The target is a bacterial NADAR family protein: MQEVYYFQAQKFVGTPHADQIRQVKTPKDAARMGRERSRPLRPDWEQVKDDIMRKAVLRKFETHADIREELLSTGDELIVENAPGDYYWGCGADGSGKNMLGQILVEVREIVRLSNQQ

The starting binder is a nanobody, numbered sequentially along its chain: EVQLVESGGGLVQAGGSLRLSCAASGRINNIAYIGWFRQAPGKERTFVARISRRIGRTYYADSVKGRFTISRDNAKNTVYLQMNSLKPEDTAIYYCAADDITSLFDEYYYWGQGTQVTVSS

Every structure and outcome here is computational, so each verdict comes from a prediction rather than an assay.

## Candidate 1: Leu104Lys

Leu104, in the binder's CDR3, rests against the target's Val4, Phe7 and Met53. Versus the template (the best design so far, here the starting nanobody), Leu104Lys is predicted to bind worse. The variant cannot be placed reliably on the target. All three of the leucine's partners are hydrophobic, and burying a charge among them is probably costly.

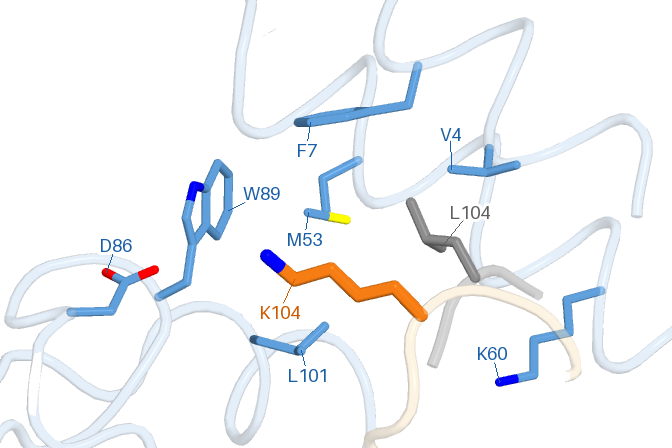
Leu104Lys near the target's Val4, Phe7 and Met53, with the old side chain in gray, the new one in orange and target residues in blue. Each close-up shows one of several predicted models, with close polar atoms joined by dashes; only those that persist from model to model count as bonds in the text.

## Candidate 2: Arg27Ser + Arg50Ser + Asp100Asn

The binder's Arg27 (CDR1) lies against the target's Asn82, Arg50 (CDR2) forms a salt bridge with Asp66, and Asp100 (CDR3) grazes Lys60 and Ile67. With Arg27Ser + Arg50Ser + Asp100Asn, the predicted affinity falls. No dependable binding arrangement emerges. Losing the salt bridge may contribute, but the three effects cannot be separated.

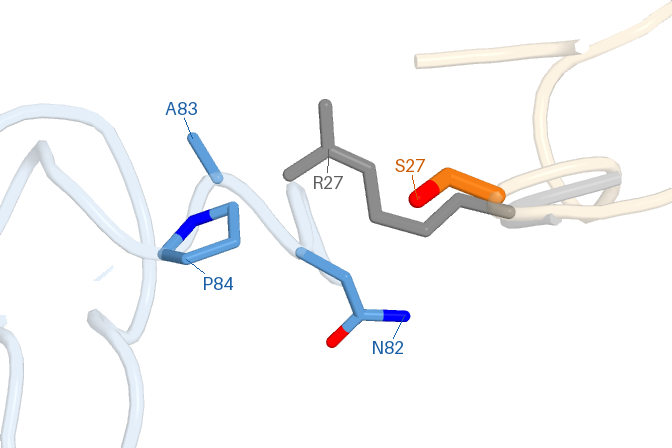
Arg27Ser near the target's Asn82, Ala83 and Pro84, with the variant laid onto the earlier design's pose.

## Candidate 3: Tyr33Phe

Tyr33, in CDR1, hydrogen-bonds to the backbone of the target's Asp66 and leans on Asp66, Ile67 and Glu70. The computed effect of Tyr33Phe on binding is an improvement, and it becomes the template. Phe33 keeps only the packing with Asp66 and Ile67, while the binder's Ile101 picks up the target's Phe61. A hydrogen bond need not be a net gain: the hydroxyl may cost more to strip of water than it repays.

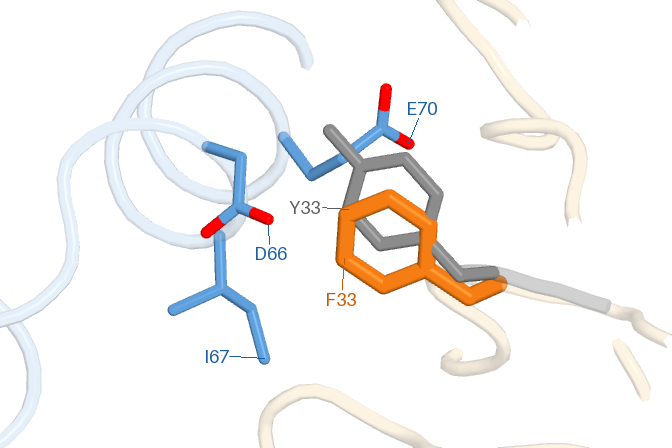
Tyr33Phe beside the target's Asp66, Ile67 and Glu70.

## Candidate 4: Ser52Tyr + Tyr59Ser + Asp99Asn

In CDR2, Ser52 hydrogen-bonds to the target's Glu70 and Tyr59 brushes Asp66, while Asp99 in CDR3 just reaches Ile67. The triple variant's affinity is estimated to be higher than the template's, so all three mutations carry forward.

Tyr52 spreads across the target's Asp66, Ile67 and Glu70, whereas Ser59 and Asn99 make no lasting contact. The binder's Ala32 and Phe33 give up some packing, but Arg54 gains contact with Glu70, Arg57 a salt bridge to Asp66, and Ile101 a backbone hydrogen bond to Lys60. The new ring plausibly covers this helix better, though the gain belongs to the trio.

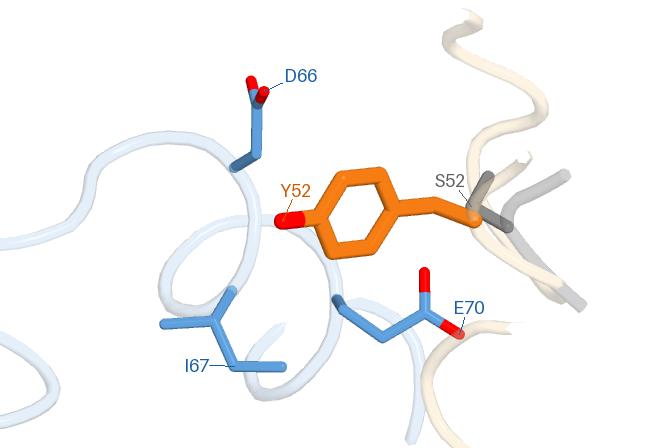
Ser52Tyr beside the target's Asp66, Ile67 and Glu70.

## Candidate 5: Ile55His + Thr102Phe + Ser103Gln

Ile55 (CDR2) touches the target's Glu69 and hydrogen-bonds through its backbone to Glu70. In CDR3, Thr102 hydrogen-bonds to Glu81 and contacts the target's Leu105, and the backbone of Ser103 bonds to Lys60. The modelled interaction suffers when all three are replaced.

His55 adds a hydrogen bond to Asp66's backbone, Gln103 keeps the Lys60 bond, and Phe102 spreads over the target's Ile79, Val80, Glu81, Leu101 and Leu105. However, the Glu81 hydrogen bond disappears, the binder's Ile101 leaves Glu70, and its Phe105 and Tyr109 leave Lys28. The extra bulk may disturb the fit of CDR3.

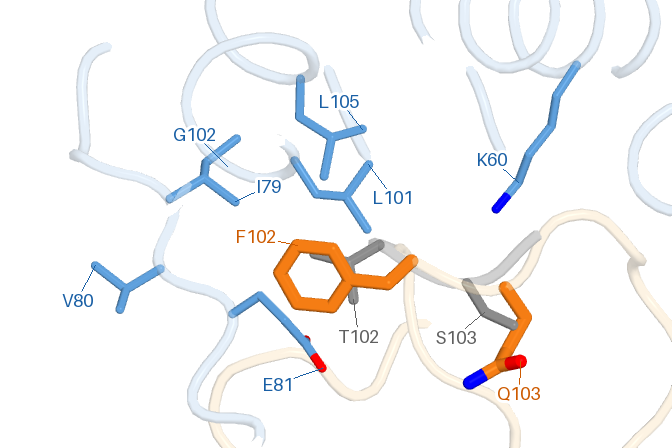
Thr102Phe and Ser103Gln near the target's Lys60, Ile79, Glu81 and Leu105.

## Candidate 6: Tyr52Gly

The binder's Tyr52 covers the target's Asp66, Ile67 and Glu70. Versus the template, Tyr52Gly is predicted to bind far worse. Glycine makes only a glancing contact with Glu70. The binder's Phe33 and Arg50 regain contacts on this helix, but Arg54 loses its packing with Glu70 and Arg57 its bridge to Asp66. The ring seems both to fill space and to help position the neighboring arginines.

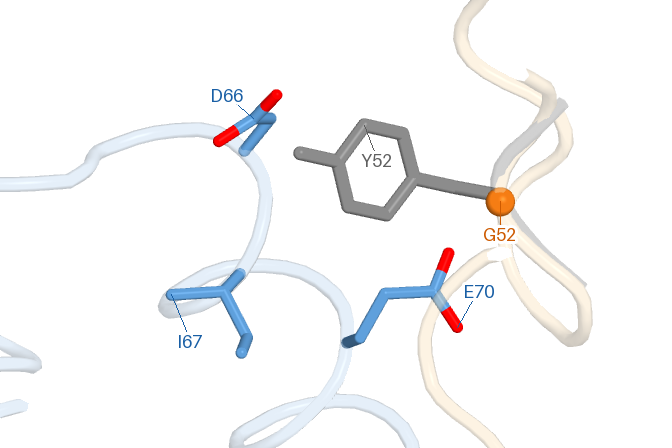
Tyr52Gly beside the target's Asp66, Ile67 and Glu70.

## Candidate 7: Ile101Leu

The binder's Ile101, in CDR3, nestles among the target's Phe61, Ile67, Glu70 and Leu71, with a backbone hydrogen bond to Lys60. With Ile101Leu, the expected affinity stays about where it was, and the template keeps isoleucine. Leucine preserves all these contacts, and the binder's Thr102 gains one with the target's Leu101. This mostly hydrophobic site appears to accept either branching pattern at the same size.

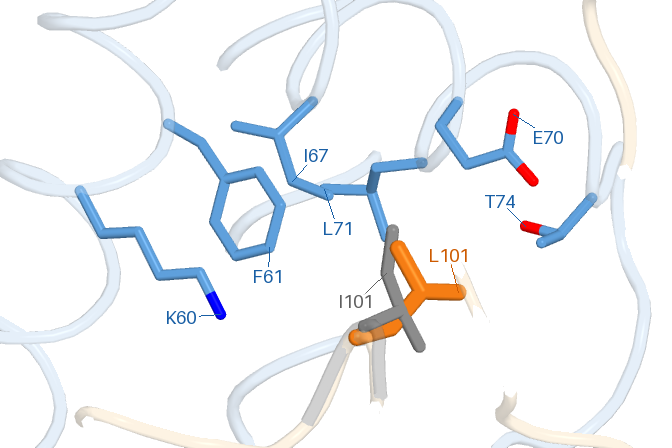
Ile101Leu among the target's Lys60, Phe61, Ile67, Glu70 and Leu71.

## Candidate 8: Ile101Val

Ile101Val trims one carbon from the same side chain, which spans the target's Phe61, Ile67, Glu70 and Leu71. Its predicted effect on binding is a reduction. Valine retains Phe61, Leu71 and the backbone bond to Lys60, but no longer reaches Ile67 or Glu70. It probably underfills the site, and a new contact between the binder's Phe105 and the target's Ala31 does not compensate.

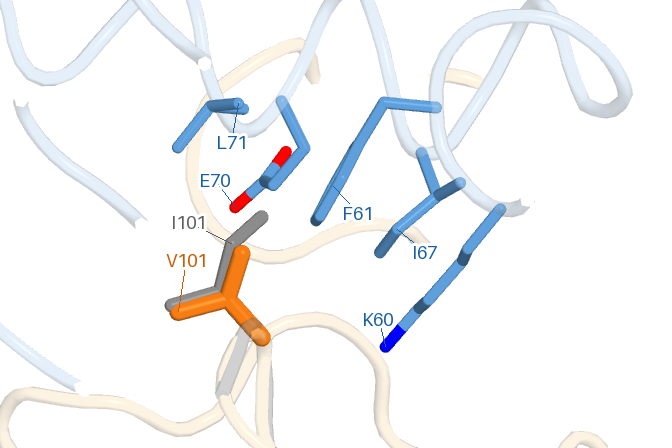
Ile101Val among the target's Lys60, Phe61, Ile67, Glu70 and Leu71.

## Candidate 9: Phe33Asn + Asp100Ala + Ile101Trp

The binder's Phe33 sits on the target's Ile67, Asp100 skims Lys60, and Ile101 fills the site by Phe61 and Leu71. This variant's affinity is estimated to be far lower than the template's.

The whole binder shifts. Asn33 has no stable partner, Ala100 grazes Glu81, and Trp101 abandons Lys60, Phe61 and Ile67 to lie on the target's Glu70, Leu71, Thr74, Ile79 and Leu105. The binder's Arg57 also loses Asp66, and Leu104 loses Phe7. Tryptophan may be too large here, although losing the ring at 33 could matter too.

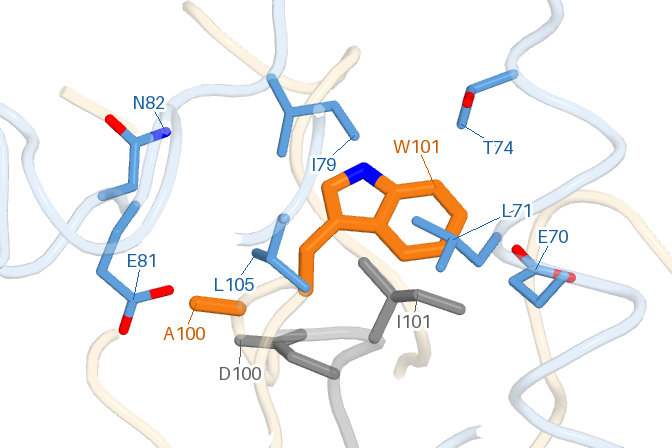
Ile101Trp and Asp100Ala near the target's Leu71, Thr74, Ile79 and Glu81.

## Candidate 10: Arg27Ser

The binder's Arg27 lies along the target's Asn82 and hydrogen-bonds to its backbone. The modelled interaction is essentially unaffected by Arg27Ser, and the mutation is not kept. Serine still touches Asn82 without the hydrogen bond, so that bond seems dispensable. This also points to the other two mutations in candidate 2 as the likelier trouble, though the template has since changed.

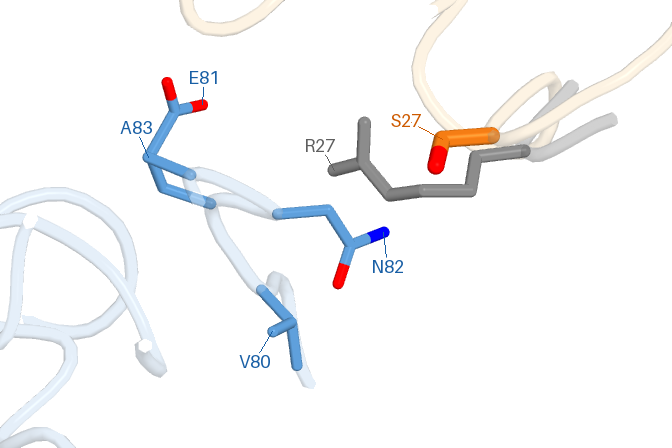
Arg27Ser near the target's Val80, Glu81, Asn82 and Ala83.

## Candidate 11: Ile55Val + Thr102Ala + Tyr109Phe

The binder's Ile55 contacts the target's Glu69 and Glu70, Thr102 engages Glu81 and Leu105, and Tyr109 (CDR3) rests on Lys28. Versus the template, Ile55Val + Thr102Ala + Tyr109Phe is predicted to bind much worse.

Val55 keeps the old contacts. Ala102 loses the Glu81 hydrogen bond and touches only the target's Leu101. The binder's Phe109 and Phe105 both part from Lys28, and Asp100 comes close to the like-charged Glu81. As in candidate 5, a drop accompanies the loss of threonine's hydroxyl, which is suggestive, but neither variant isolates it.

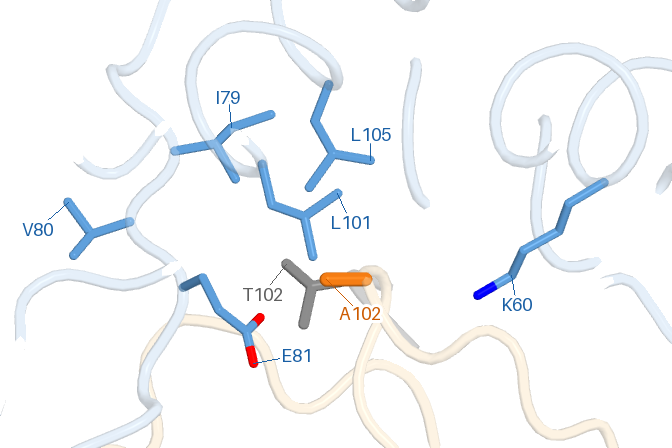
Thr102Ala near the target's Glu81, Leu101 and Leu105.

## Candidate 12: Asp106Gly

Asp106, in CDR3, touches the target's Gln2 and hydrogen-bonds to it through the backbone. With Asp106Gly, the computed affinity holds roughly steady, and the template is unchanged. Glycine loses the packing but keeps the backbone bond, suggesting that the side chain adds little.

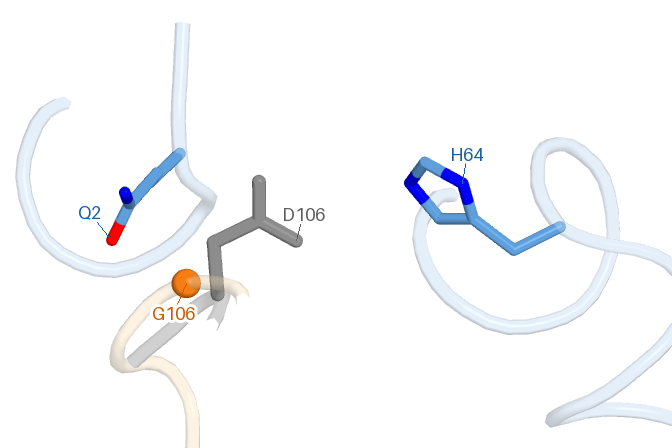
Asp106Gly near the target's Gln2 and His64.

## Candidate 13: Phe105Asp

The binder's Phe105, in CDR3, lies across the target's Val4, Pro27 and Lys28. The predicted effect of Phe105Asp is an improvement, and this variant becomes the template.

Asp105 touches only Pro27. Elsewhere, the binder's Ala32 replaces Ile101 against Glu70, Thr102 reaches the target's Leu101, Tyr109 leaves Lys28, and Asp100 approaches the like-charged Glu81. These contacts do not readily explain the gain, and no salt bridge to Lys28 appears. A short polar side chain may simply let the loop settle better.

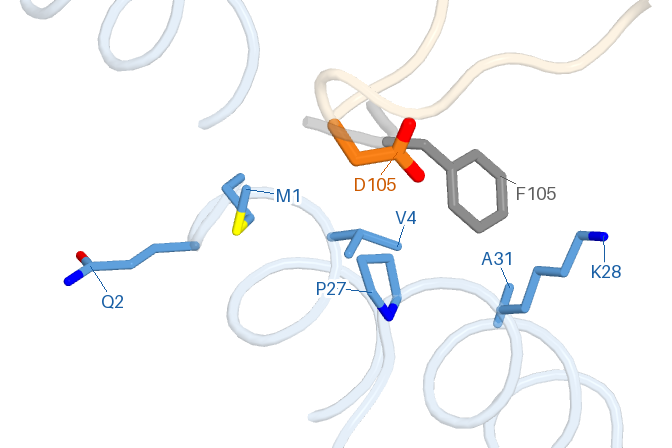
Phe105Asp near the target's Val4, Pro27 and Lys28.

## Candidate 14: Ser103Gly

The binder's Ser103 holds the target's Lys60 through a backbone hydrogen bond. The Ser103Gly variant's affinity is estimated to be close to the template's, so serine stays. Glycine makes the same bond, as glutamine did earlier, so the main chain appears to do the work here.

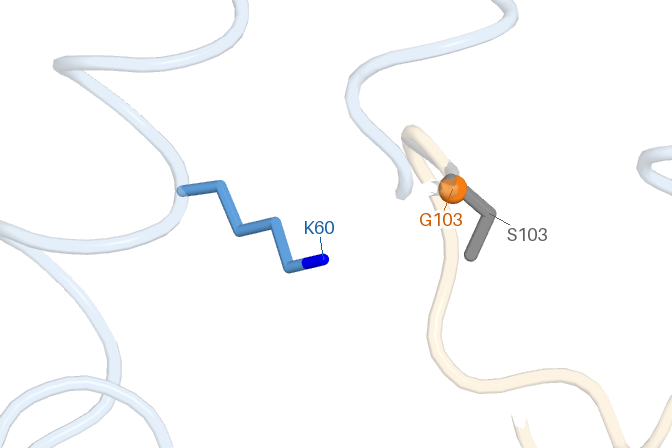
Ser103Gly beside the target's Lys60.

## Candidate 15: Asp105Glu

The binder's Asp105 sits against the target's Pro27, and Asp105Glu lengthens it by one carbon. The modelled interaction suffers. Glu105 contacts Val4 instead, the binder's Leu104 loses Glu3, and Ile101 takes Glu70 back from Ala32. Since both acids carry the same charge, length seems to matter. Phenylalanine and glutamate both reach Val4, and may crowd the spot where Leu104 sits.

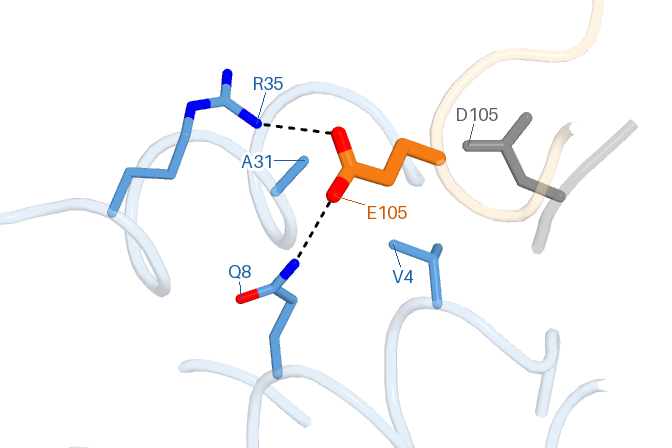
Asp105Glu near the target's Val4, Gln8, Ala31 and Arg35, with the old binder laid onto the new pose.

## Candidate 16: Arg27Asn

In the current template, the binder's Arg27 both touches and hydrogen-bonds to the target's Asn82. Versus the template, Arg27Asn is expected to bind about equally well, and it is not adopted. Asparagine keeps the contact without the bond, again suggesting that neither arginine's reach nor its charge is needed.

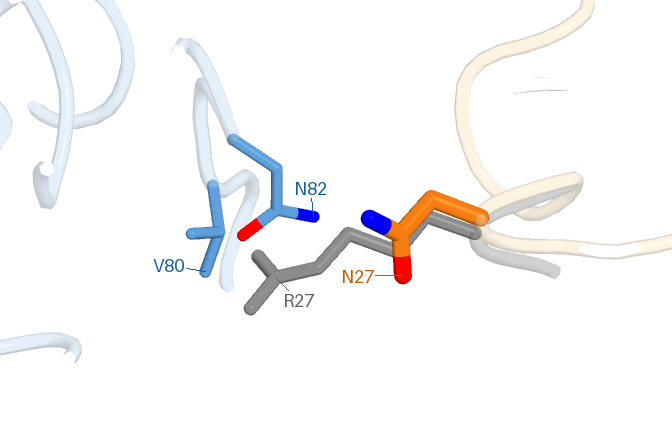
Arg27Asn near the target's Val80 and Asn82.

## Candidate 17: Arg57Ala

The binder's Arg57, in CDR2, lies against the target's Asp66 and forms salt bridges with Asp66 and Glu69. With Arg57Ala, the predicted affinity falls. Alanine loses the bridges and only just reaches Asp66. Unlike Arg27, this arginine faces acidic residues, which likely makes its long, positive side chain valuable.

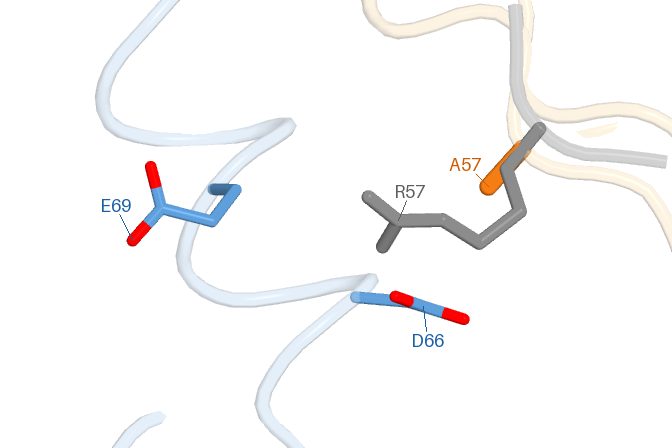
Arg57Ala beside the target's Asp66 and Glu69.

## Candidate 18: Arg27Leu

Arg27Leu puts a hydrophobic side chain where the binder's arginine hydrogen-bonds to the target's Asn82. Its computed effect on binding is neutral, and the template stands. Leucine still rests on Asn82, and the binder's Ile101 regains contact with Glu70. Position 27 appears largely indifferent to side-chain chemistry.

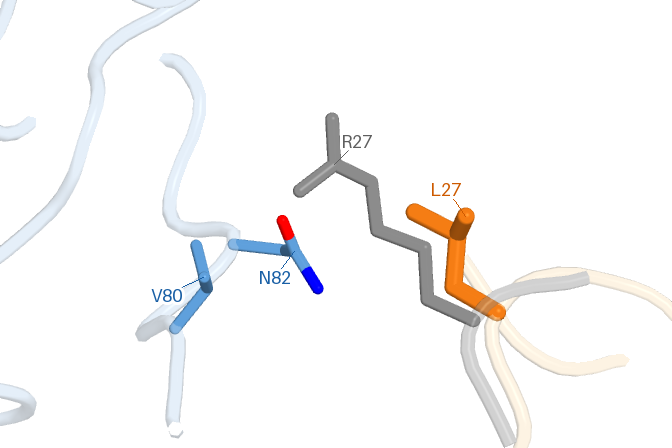
Arg27Leu near the target's Val80 and Asn82.

## What this target wants

The best design is candidate 13, carrying Tyr33Phe + Ser52Tyr + Tyr59Ser + Asp99Asn + Phe105Asp. It has a confidently modelled interface and is predicted to bind far better than the starting nanobody.

Its sequence is: EVQLVESGGGLVQAGGSLRLSCAASGRINNIAFIGWFRQAPGKERTFVARIYRRIGRTSYADSVKGRFTISRDNAKNTVYLQMNSLKPEDTAIYYCAANDITSLDDEYYYWGQGTQVTVSS

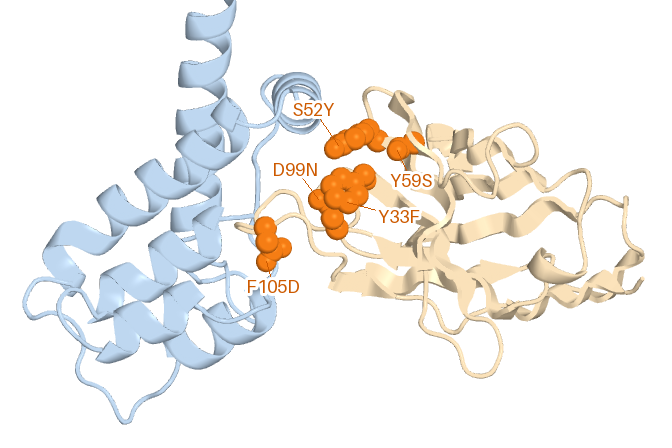
The final complex, with the target in pale blue, the binder in pale orange and side chains that differ from the start as orange spheres.

Along the target's helix bearing Asp66, Ile67, Glu69 and Glu70, the predictions favor aromatic cover and positive charge. That means tyrosine at binder position 52, phenylalanine over tyrosine at 33, and arginine at 57 to pair with the acids.

In CDR3, they favor well-fitted hydrophobic side chains: isoleucine or leucine at 101 against the target's Phe61 and Leu71, and leucine at 104 against Val4, Phe7 and Met53. Threonine at 102, bonded to the target's Glu81, looks worth keeping, although it was never changed alone. At 105, short aspartate is preferred to phenylalanine or glutamate.

The binder has more freedom at 27, which tolerates serine, asparagine and leucine, and at 103 and 106, where glycine preserves the backbone bonds. The predictions argue against lysine at 104, stripping the side chain from 52 or 57, and shrinking 101 to valine. More tentatively, they also discourage bulky aromatics at 101 and 102, even when these bring new contacts.